# Designing a nanobody against N-(5'-phosphoribosyl)anthranilate isomerase

Target, N-(5'-phosphoribosyl)anthranilate isomerase from Anaerovibrio: MARVKICGIRDMEAARAARSADFMGFIMSDRFRRYCPPDIVKHICSTVQGPRKVGVFVDQPINEVNEIAEYCGFDMVQLHGHESVEYAEKIERTIIKAFRYGEDFSLEGAEAYPAEYILIDSYSKATVGGSGISFKWREAASTIKQLKKPYIIAGGISAETLQEAIKIFDPYGIDASGSMEIEGRKSPELIRKFLSAAGKKVVET

Starting nanobody, numbered sequentially along the chain: QVQLVESGGALVQPGGSLRLSCAASGFTLRLYTVRWYRQAPGKEREWVAGMYWFPDLKSYEDSVKGRFTISRDDARNTVYLQMNSLKPEDTAVYYCNVYYEGEYWGQGTQVTVSS

Here is the predicted structure of the unmutated complex.
């Protein structure tokens, strides 16, 4: 069964709803609306057990990344910018390296990158209908499935589309954020719906 | 209305000290991450130090660690960069940066370290 990453967690209520996920992601770049300040993230990481804790960074100074990761207690860091190989070699945590399919992703580049996991944003344009997404996913999957490293598929995944994404990509995991939000904030109910659709145990309390 | 104003740049001898200030107006600085950058002639702007939202978490670029200290005075809505043991390599225009509903930079303040 594919692993589940829920990203963009910003409060304890959302974090508790996501406790059956395999990974919980926190946006540590203050340029993004899903940013969560380190003191709040530290509190969540120390309180909610279960998911591995992933700090998501975008082209931030190496020492900033390592200091924030240590302070918050992250298990892993996700490098979501254009961080070089040399940059990644100085990161003190397990690395997820993100690439954008059709932009900076290449099989050779991803295999050579010093990261334990590869995340691929396979995002289709939002203006295309649901069946159009599946079509573009099959095209991308012919290349992505050749990866020998564990890969996580991201980009527009919802409770309604996650099983199709899993079938098409046969990934190590899936990553989602926006489909579980109401007015830009994570909804515990939508998180539980997503986890249920992914076959994770959901505990109502 | 939102402004950042750096000050305190000067000409100093190697081994000297300076304190730079970044005064913010139009918003409450302590609620946001503040970073110092510098740009030497012909070089790209590089990160120097950061002070992150509450708590007072700080980080430094390796070449300045132990010599530079970032701090803040919430009553004055100001962030400081105390620069000690200055070297010629520290010569640059220093900028402060904050993201507050958009990216803001100060005008910069010139630091010159020369014997």
């Amino acid at each position: 069964m594919a692993r589940v990453k829920i990203c963009g967690i910003r409060d304890m209520e959302a974090a508790r709803a996501a406790r059956s996920a395999d990974f919980m992601g926190f946006i540590m770049s203050d340029r993004f609306r899903r940013y969560c300040p380190p003191d709040i993230v530290k509190h969540i990481c120390s309180t909610v057990q279960g998911p591995r804790k992933v700090g998501v960074f975008v082209d931030q100074p190496i020492n900033e990344v390592n200091e924030i990761a240590e302070y918050c207690g992250f298990d892993m860091v996700q490098l979501h910018g254009h961080e070089s190989v040399e940059y990644a070699e100085k990161i003190e945590r397990t690395i997820i390296k993100a690439f954008r399919y059709g932009e900076d992703f290449s099989l050779e580049g991803a295999e050579a990158y010093p990261a334990e996991y590869i995340l691929i944003d396979s995002y289709s344009k939002a203006t295309v209908g649901g069946s159009g997404i599946s079509f573009k996913w099959r095209e991308a999957a012919s290349t992505i499935k050749q990866l020998k490293k564990p890969y996580i598929i991201a980009g527009g995944i919802s409770a309604e589309t996650l099983q199709e994404a899993i079938k098409i990509f046969d990934p190590y995991g899936i990553d989602a954020s926006g489909s579980m939000e109401i007015e830009g904030r994570k909804s515990p109910e939508l998180i539980r719906k997503f986890l249920s659709a992914a076959g994770k145990k959901v505990v109502e309390t | 209305q939102v402004q950042l104003v750096e000050s305190g740049g000067a000409l100093v001898q190697p081994g000297g000290s300076l304190r730079l200030s970044c005064a913010a107006s139009g918003f409450t600085l302590r609620l946001y991450t503040v970073r110092w950058y510098r740009q030497a002639p012909g070089k790209e702007r590089e990160w120097v130090a950061g002070m992150y939202w509450f708590p007072d978490l700080k980080s430094y670029e390796d070449s300045v660690k132990g010599r530079f200290t970032i701090s803040r005075d919430d009553a004055r809505n100001t962030v400081y960069l105390q620069m000690n043991s200055l070297k010629p390599e520290d010569t640059a225009v220093y900028y402060c940066n904050v993201y507050y509903e958009g990216e803001y930079w100060g005008q910069g303040t010139q630091v010159t370290v020369s014997s």

Every structure and outcome here is a computed prediction, and none rests on a binding measurement.

## The CDR1 and CDR2 surface

What happens when the binder's CDR2 takes the substitution Y52F? It is predicted to be neutral, so the starting sequence remains the working design. Y52 hydrogen-bonds to target E64 and lies against E64 and I68. Phenylalanine gives up the bond but keeps that packing and adds target P38, suggesting that the ring matters more than its hydroxyl.

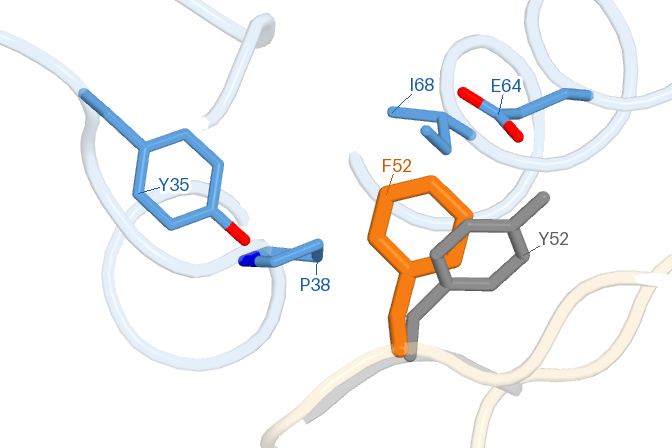
Y52F, with the old side chain gray, the new one orange, and target Y35, P38, E64 and I68 blue. Each close-up shows one of several predicted models, with close polar atoms joined by dashes; the text goes by what most predictions agree on, which may be fewer bonds.

How does T33Y in CDR1 fare? Little change is expected, and it is not adopted. T33 only grazes target D30 and Y35, whereas tyrosine reaches target E64, packing and hydrogen-bonding there. Binder Y52 loses those same contacts, so one tyrosine seems simply to replace the other.

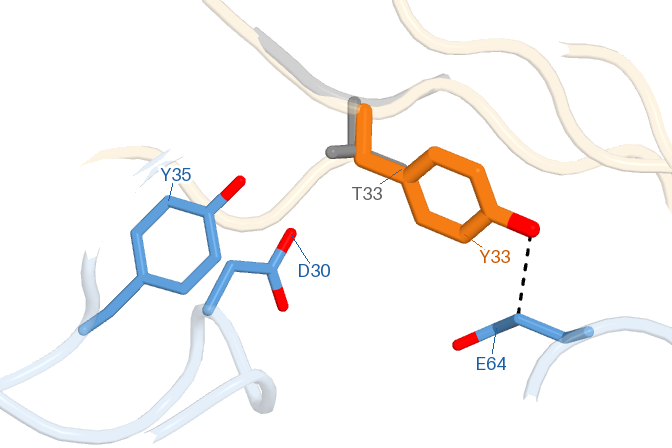
T33Y with target D30, Y35 and E64.

What does L57A do in CDR2? It is expected to hurt badly. L57 rests against I68 and Y71 on a target helix, and with alanine no reliable binding pose emerges. A methyl group is probably too short to cover this hydrophobic patch.

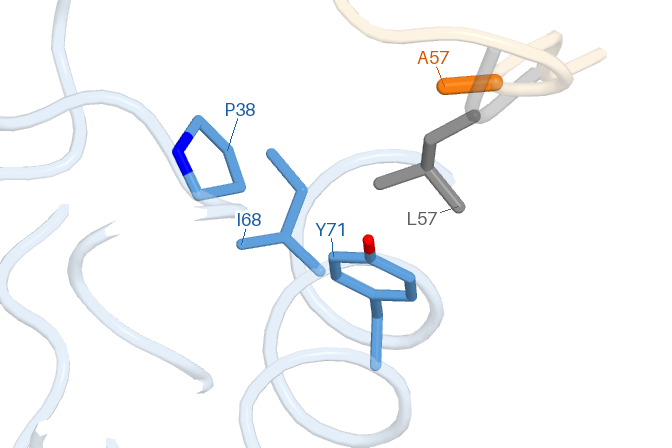
L57A with target P38, I68 and Y71.

What follows from Y52P? This variant is predicted to be deleterious. The hydrogen bond to target E64 and the packing on E64 and I68 vanish, leaving proline just brushing target Y35. Since phenylalanine is tolerated, the likely cost is the missing aromatic ring, perhaps along with backbone strain.

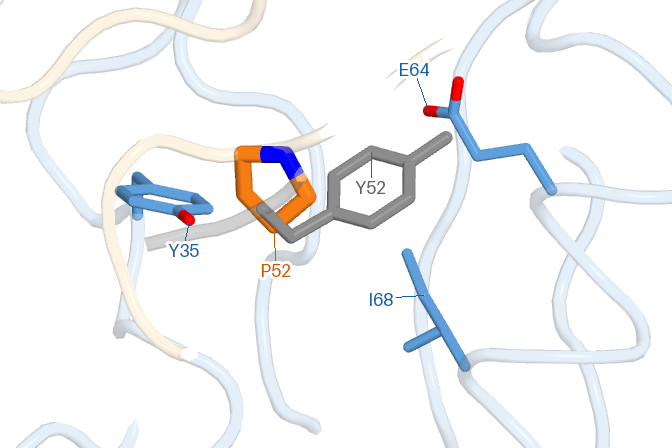
Y52P with target Y35, E64 and I68.

What is the effect of P55F, also in CDR2? The prediction is strongly deleterious. P55 sits against target D39 and Y71, while the phenylalanine variant cannot be placed on the target with confidence. Proline's compact ring may both fit this spot and hold the loop in shape.

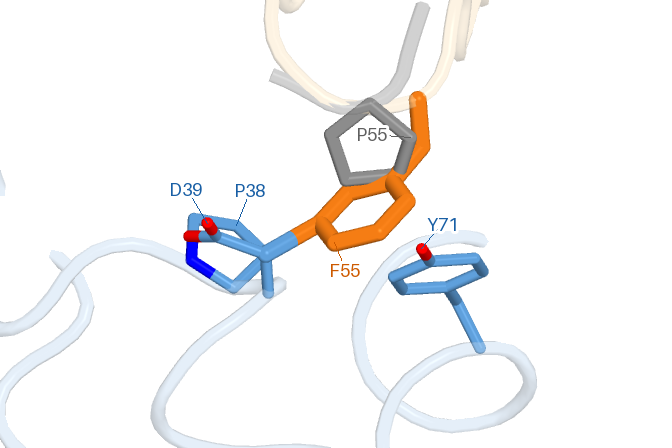
P55F with target P38, D39 and Y71.

And W53Y, in the same loop? It is predicted to be neutral and is not carried forward. Tyrosine leans on target P37 just as tryptophan does, so the larger ring appears unnecessary. Binder R35 loses its salt bridge to target D30, with little apparent net cost.

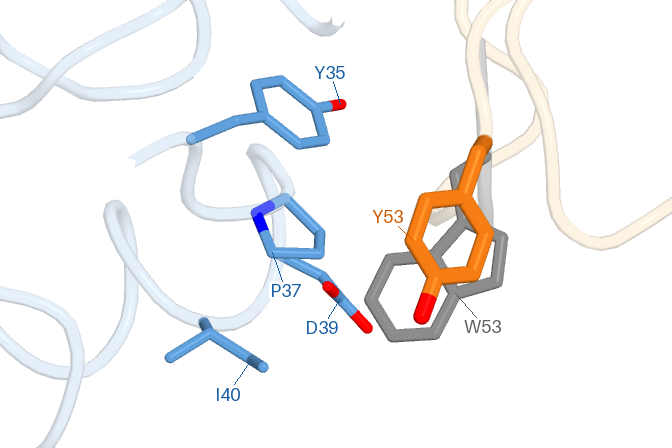
W53Y with target Y35, P37, D39 and I40.

## Facing target D30 and R31

How does CDR3 respond to Y99L? A large deleterious effect is predicted. Y99 packs against target D30 and R31, but leucine retains only R31. Binder T33 gains a backbone hydrogen bond with D30, while the salt bridges from binder R35 to D30 and binder E103 to R31 disappear. The flat ring may help organize these charged partners.

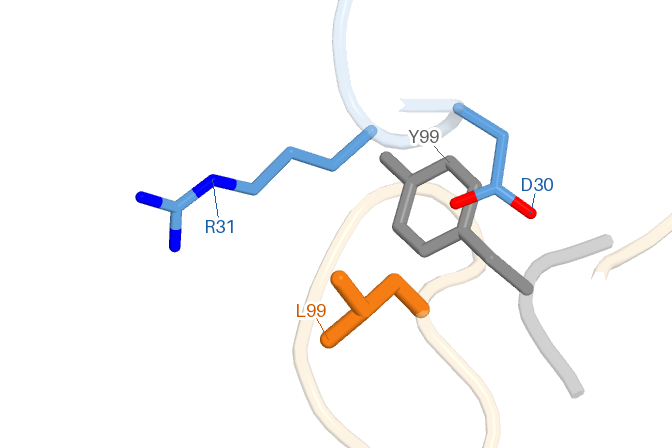
Y99L with target D30 and R31.

What about R35K in the binder's CDR1? It is expected to hurt severely. R35 forms salt bridges with target D30 and E64, despite the like charge of target R31 nearby. Lysine keeps the charge, yet yields no dependable pose. Arginine's longer reach and broad guanidinium group are probably needed to span the acids.

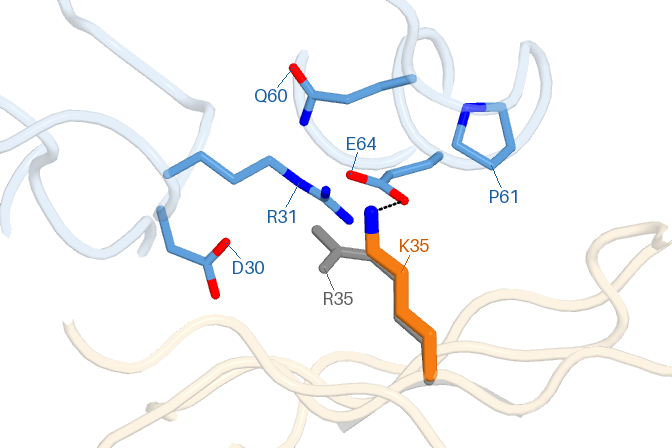
R35K with target D30, R31, Q60, P61 and E64.

## CDR2 and the target helices

What comes of K58N? The substitution is expected to hurt. Lysine and asparagine alike make only glancing contact with target E67, and binder K65 even gains a salt bridge to it. These contacts do not explain the result.

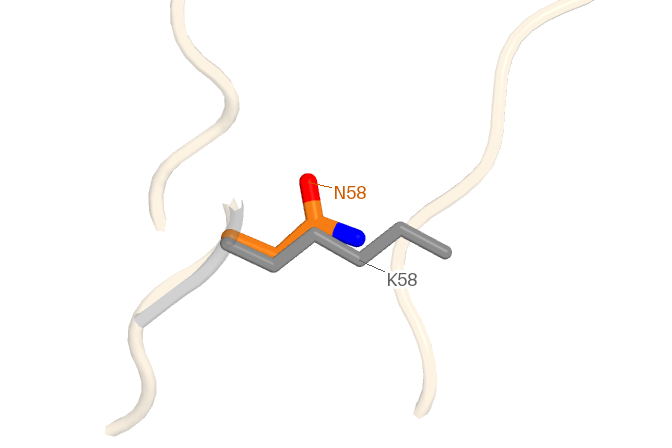
K58N, with no target residue close enough to be drawn.

How does P55K compare with the working design? It is predicted to be highly deleterious. Lysine could in principle pair with target D39, but proline's packing on D39 and Y71 gives way to an uncertain pose. As with phenylalanine, the loss of a small, rigid residue is a plausible cause.

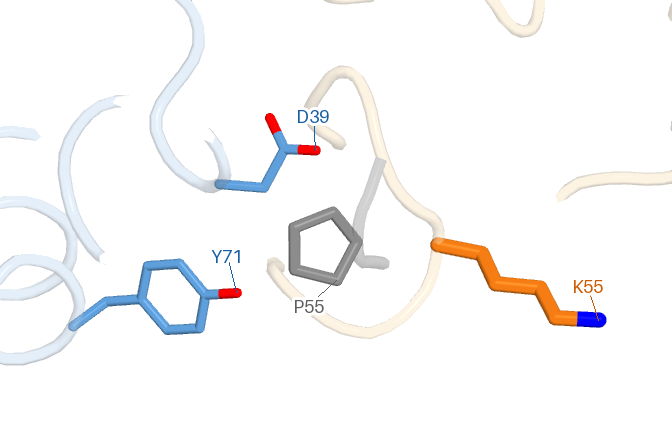
P55K, laid onto the earlier design's pose, with target D39 and Y71.

## CDR3 and CDR1 beside the target loop

What does N97R bring to CDR3? This substitution is expected to hurt a great deal. N97 lies at the very edge of contact with target R31, and the arginine variant has no convincing pose. A long cation here could crowd the interface and repel R31.

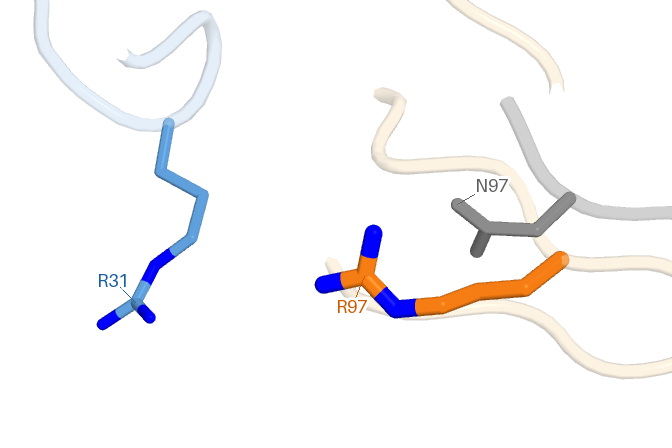
N97R with target R31.

What if the substitution is N97W instead? The predicted effect is deleterious. Asparagine's light touch on target R31 is replaced by no consistent contact, and the salt bridges from binder R35 to target D30 and binder E103 to target R31 are lost. Together with N97R, this suggests that bulk disturbs the neighboring charge pairs.

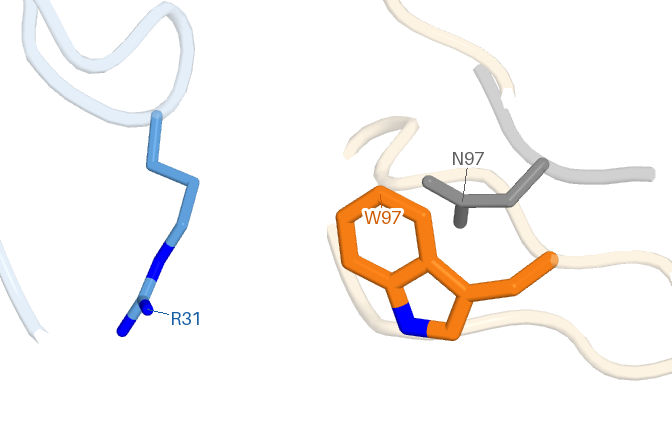
N97W with target R31.

Where does T33V in CDR1 lead? It is predicted to be beneficial, and this variant becomes the working design. Threonine only skims target D30 and Y35, but valine packs against D30, and binder Y52 now packs against target Y35. Swapping a hydroxyl for a methyl may tighten the fit without displacing Y52, as tyrosine appeared to do.

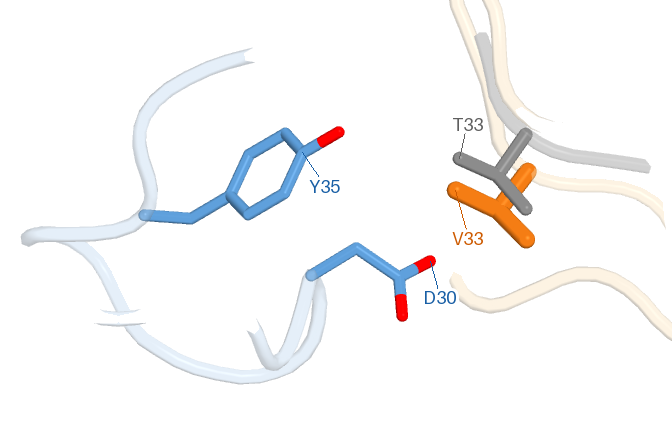
T33V with target D30 and Y35.

## The CDR2 and CDR3 surface

With V33 in place, what does P55F do? It is expected to hurt. P55 now contacts target P38, D39 and Y71, of which phenylalanine keeps only D39. Binder Y52 loses its hydrogen bond to the backbone of target M28 and its packing on target Y35 and P38, while binder R35 comes close to the like-charged target R31. The bulky ring seems to unsettle its neighbors.

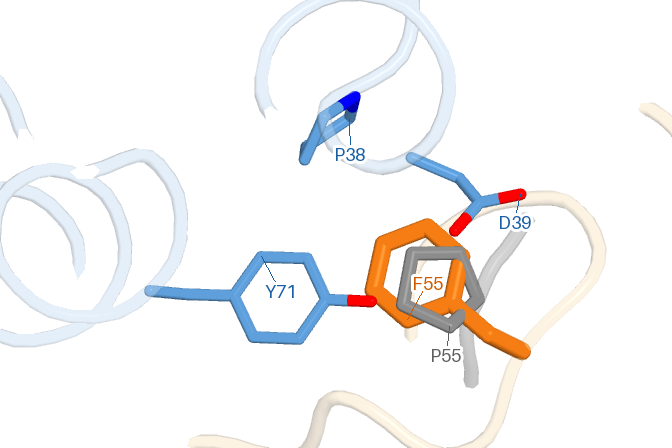
P55F with target P38, D39 and Y71.

How does the working design take L57Y? The prediction is severely deleterious. L57 nestles among target P38, I68 and Y71, whereas tyrosine leaves the binding pose unresolved. Read alongside L57A, this points to a site that suits a medium-sized aliphatic side chain.

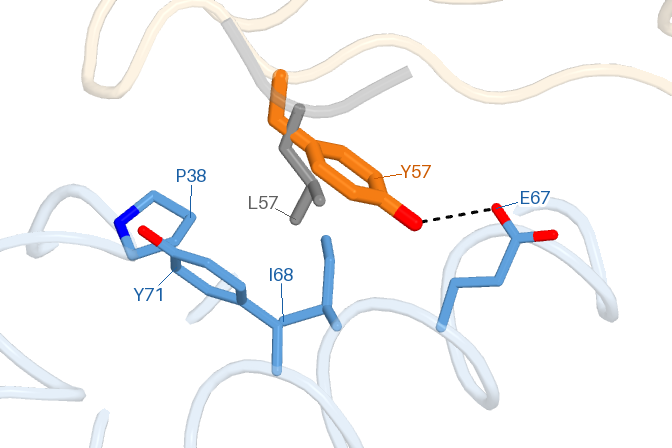
L57Y with target P38, E67, I68 and Y71.

What is the outcome of Y99K? It is expected to hurt greatly. Y99 lies against target R31, and with lysine no trustworthy complex is modelled. Charge repulsion may contribute, but uncharged leucine also fares badly, so losing the aromatic face is the likelier common cause.

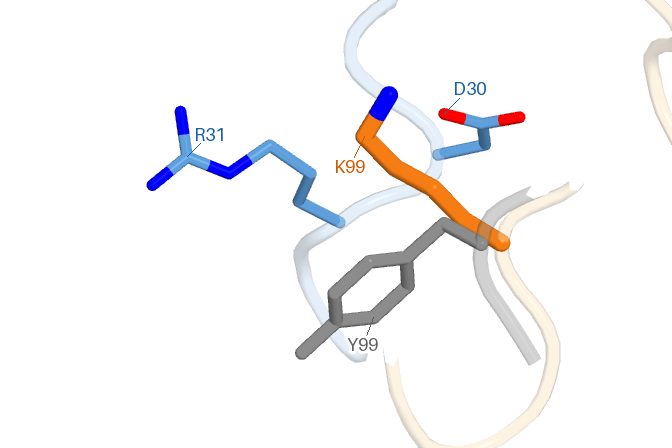
Y99K with target D30 and R31.

What does W53P do in CDR2? It is expected to help, and it joins V33 in the working design. Tryptophan's packing on target P37 gives way to faint contacts with target Y35, P37 and P38, while binder L57 gains packing on target E67. Proline's own contacts hardly explain the gain, which may come from a better-set loop.

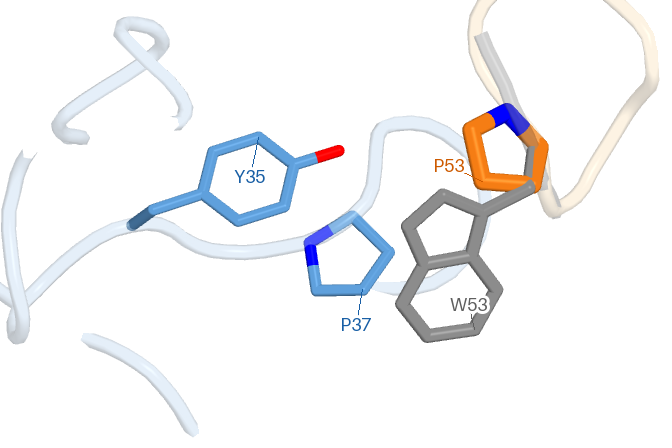
W53P with target Y35 and P37.

## The whole interface

The best design overall carries T33V and W53P. It is predicted to be a large improvement on the start, with a confidently modelled interface.

Final nanobody: QVQLVESGGALVQPGGSLRLSCAASGFTLRLYVVRWYRQAPGKEREWVAGMYPFPDLKSYEDSVKGRFTISRDDARNTVYLQMNSLKPEDTAVYYCNVYYEGEYWGQGTQVTVSS

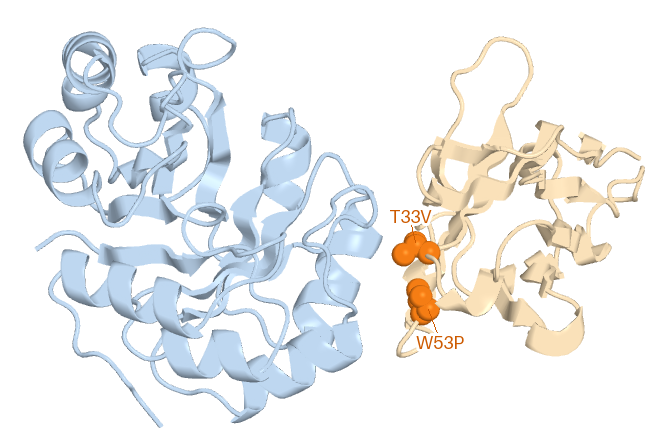
The final complex, with the target pale blue, the binder pale orange, and side chains that differ from the start as orange spheres.

Against target P38, D39, I68 and Y71, the predictions favor a closely fitted CDR2, with proline at binder position 55 and leucine at 57. Position 52 needs an aromatic ring. In the final model, Y52 packs on target Y35, P38, E64 and I68 and hydrogen-bonds to Q60, E64 and the M28 backbone. Proline is preferred at 53, beside binder F54, whose backbone hydrogen-bonds to that of target D39.

Around the target's charged residues, the predictions favor binder R35 bridging D30 and E64, with a compact valine at 33 against D30. Target R31 is met by the binder's aromatic Y99, acidic E103 and small, hydrogen-bonding N97. Binder W47, Y60 and D62 add framework contacts around target P61 and N63, and binder S59 packs on target E67, though no variant tests these positions.

The predictions argue against long or bulky residues at binder positions 55 and 97, shrinking or enlarging L57, and removing the ring at 52 or 99. They also favor keeping K58, and keeping R35 even over a lysine of the same charge.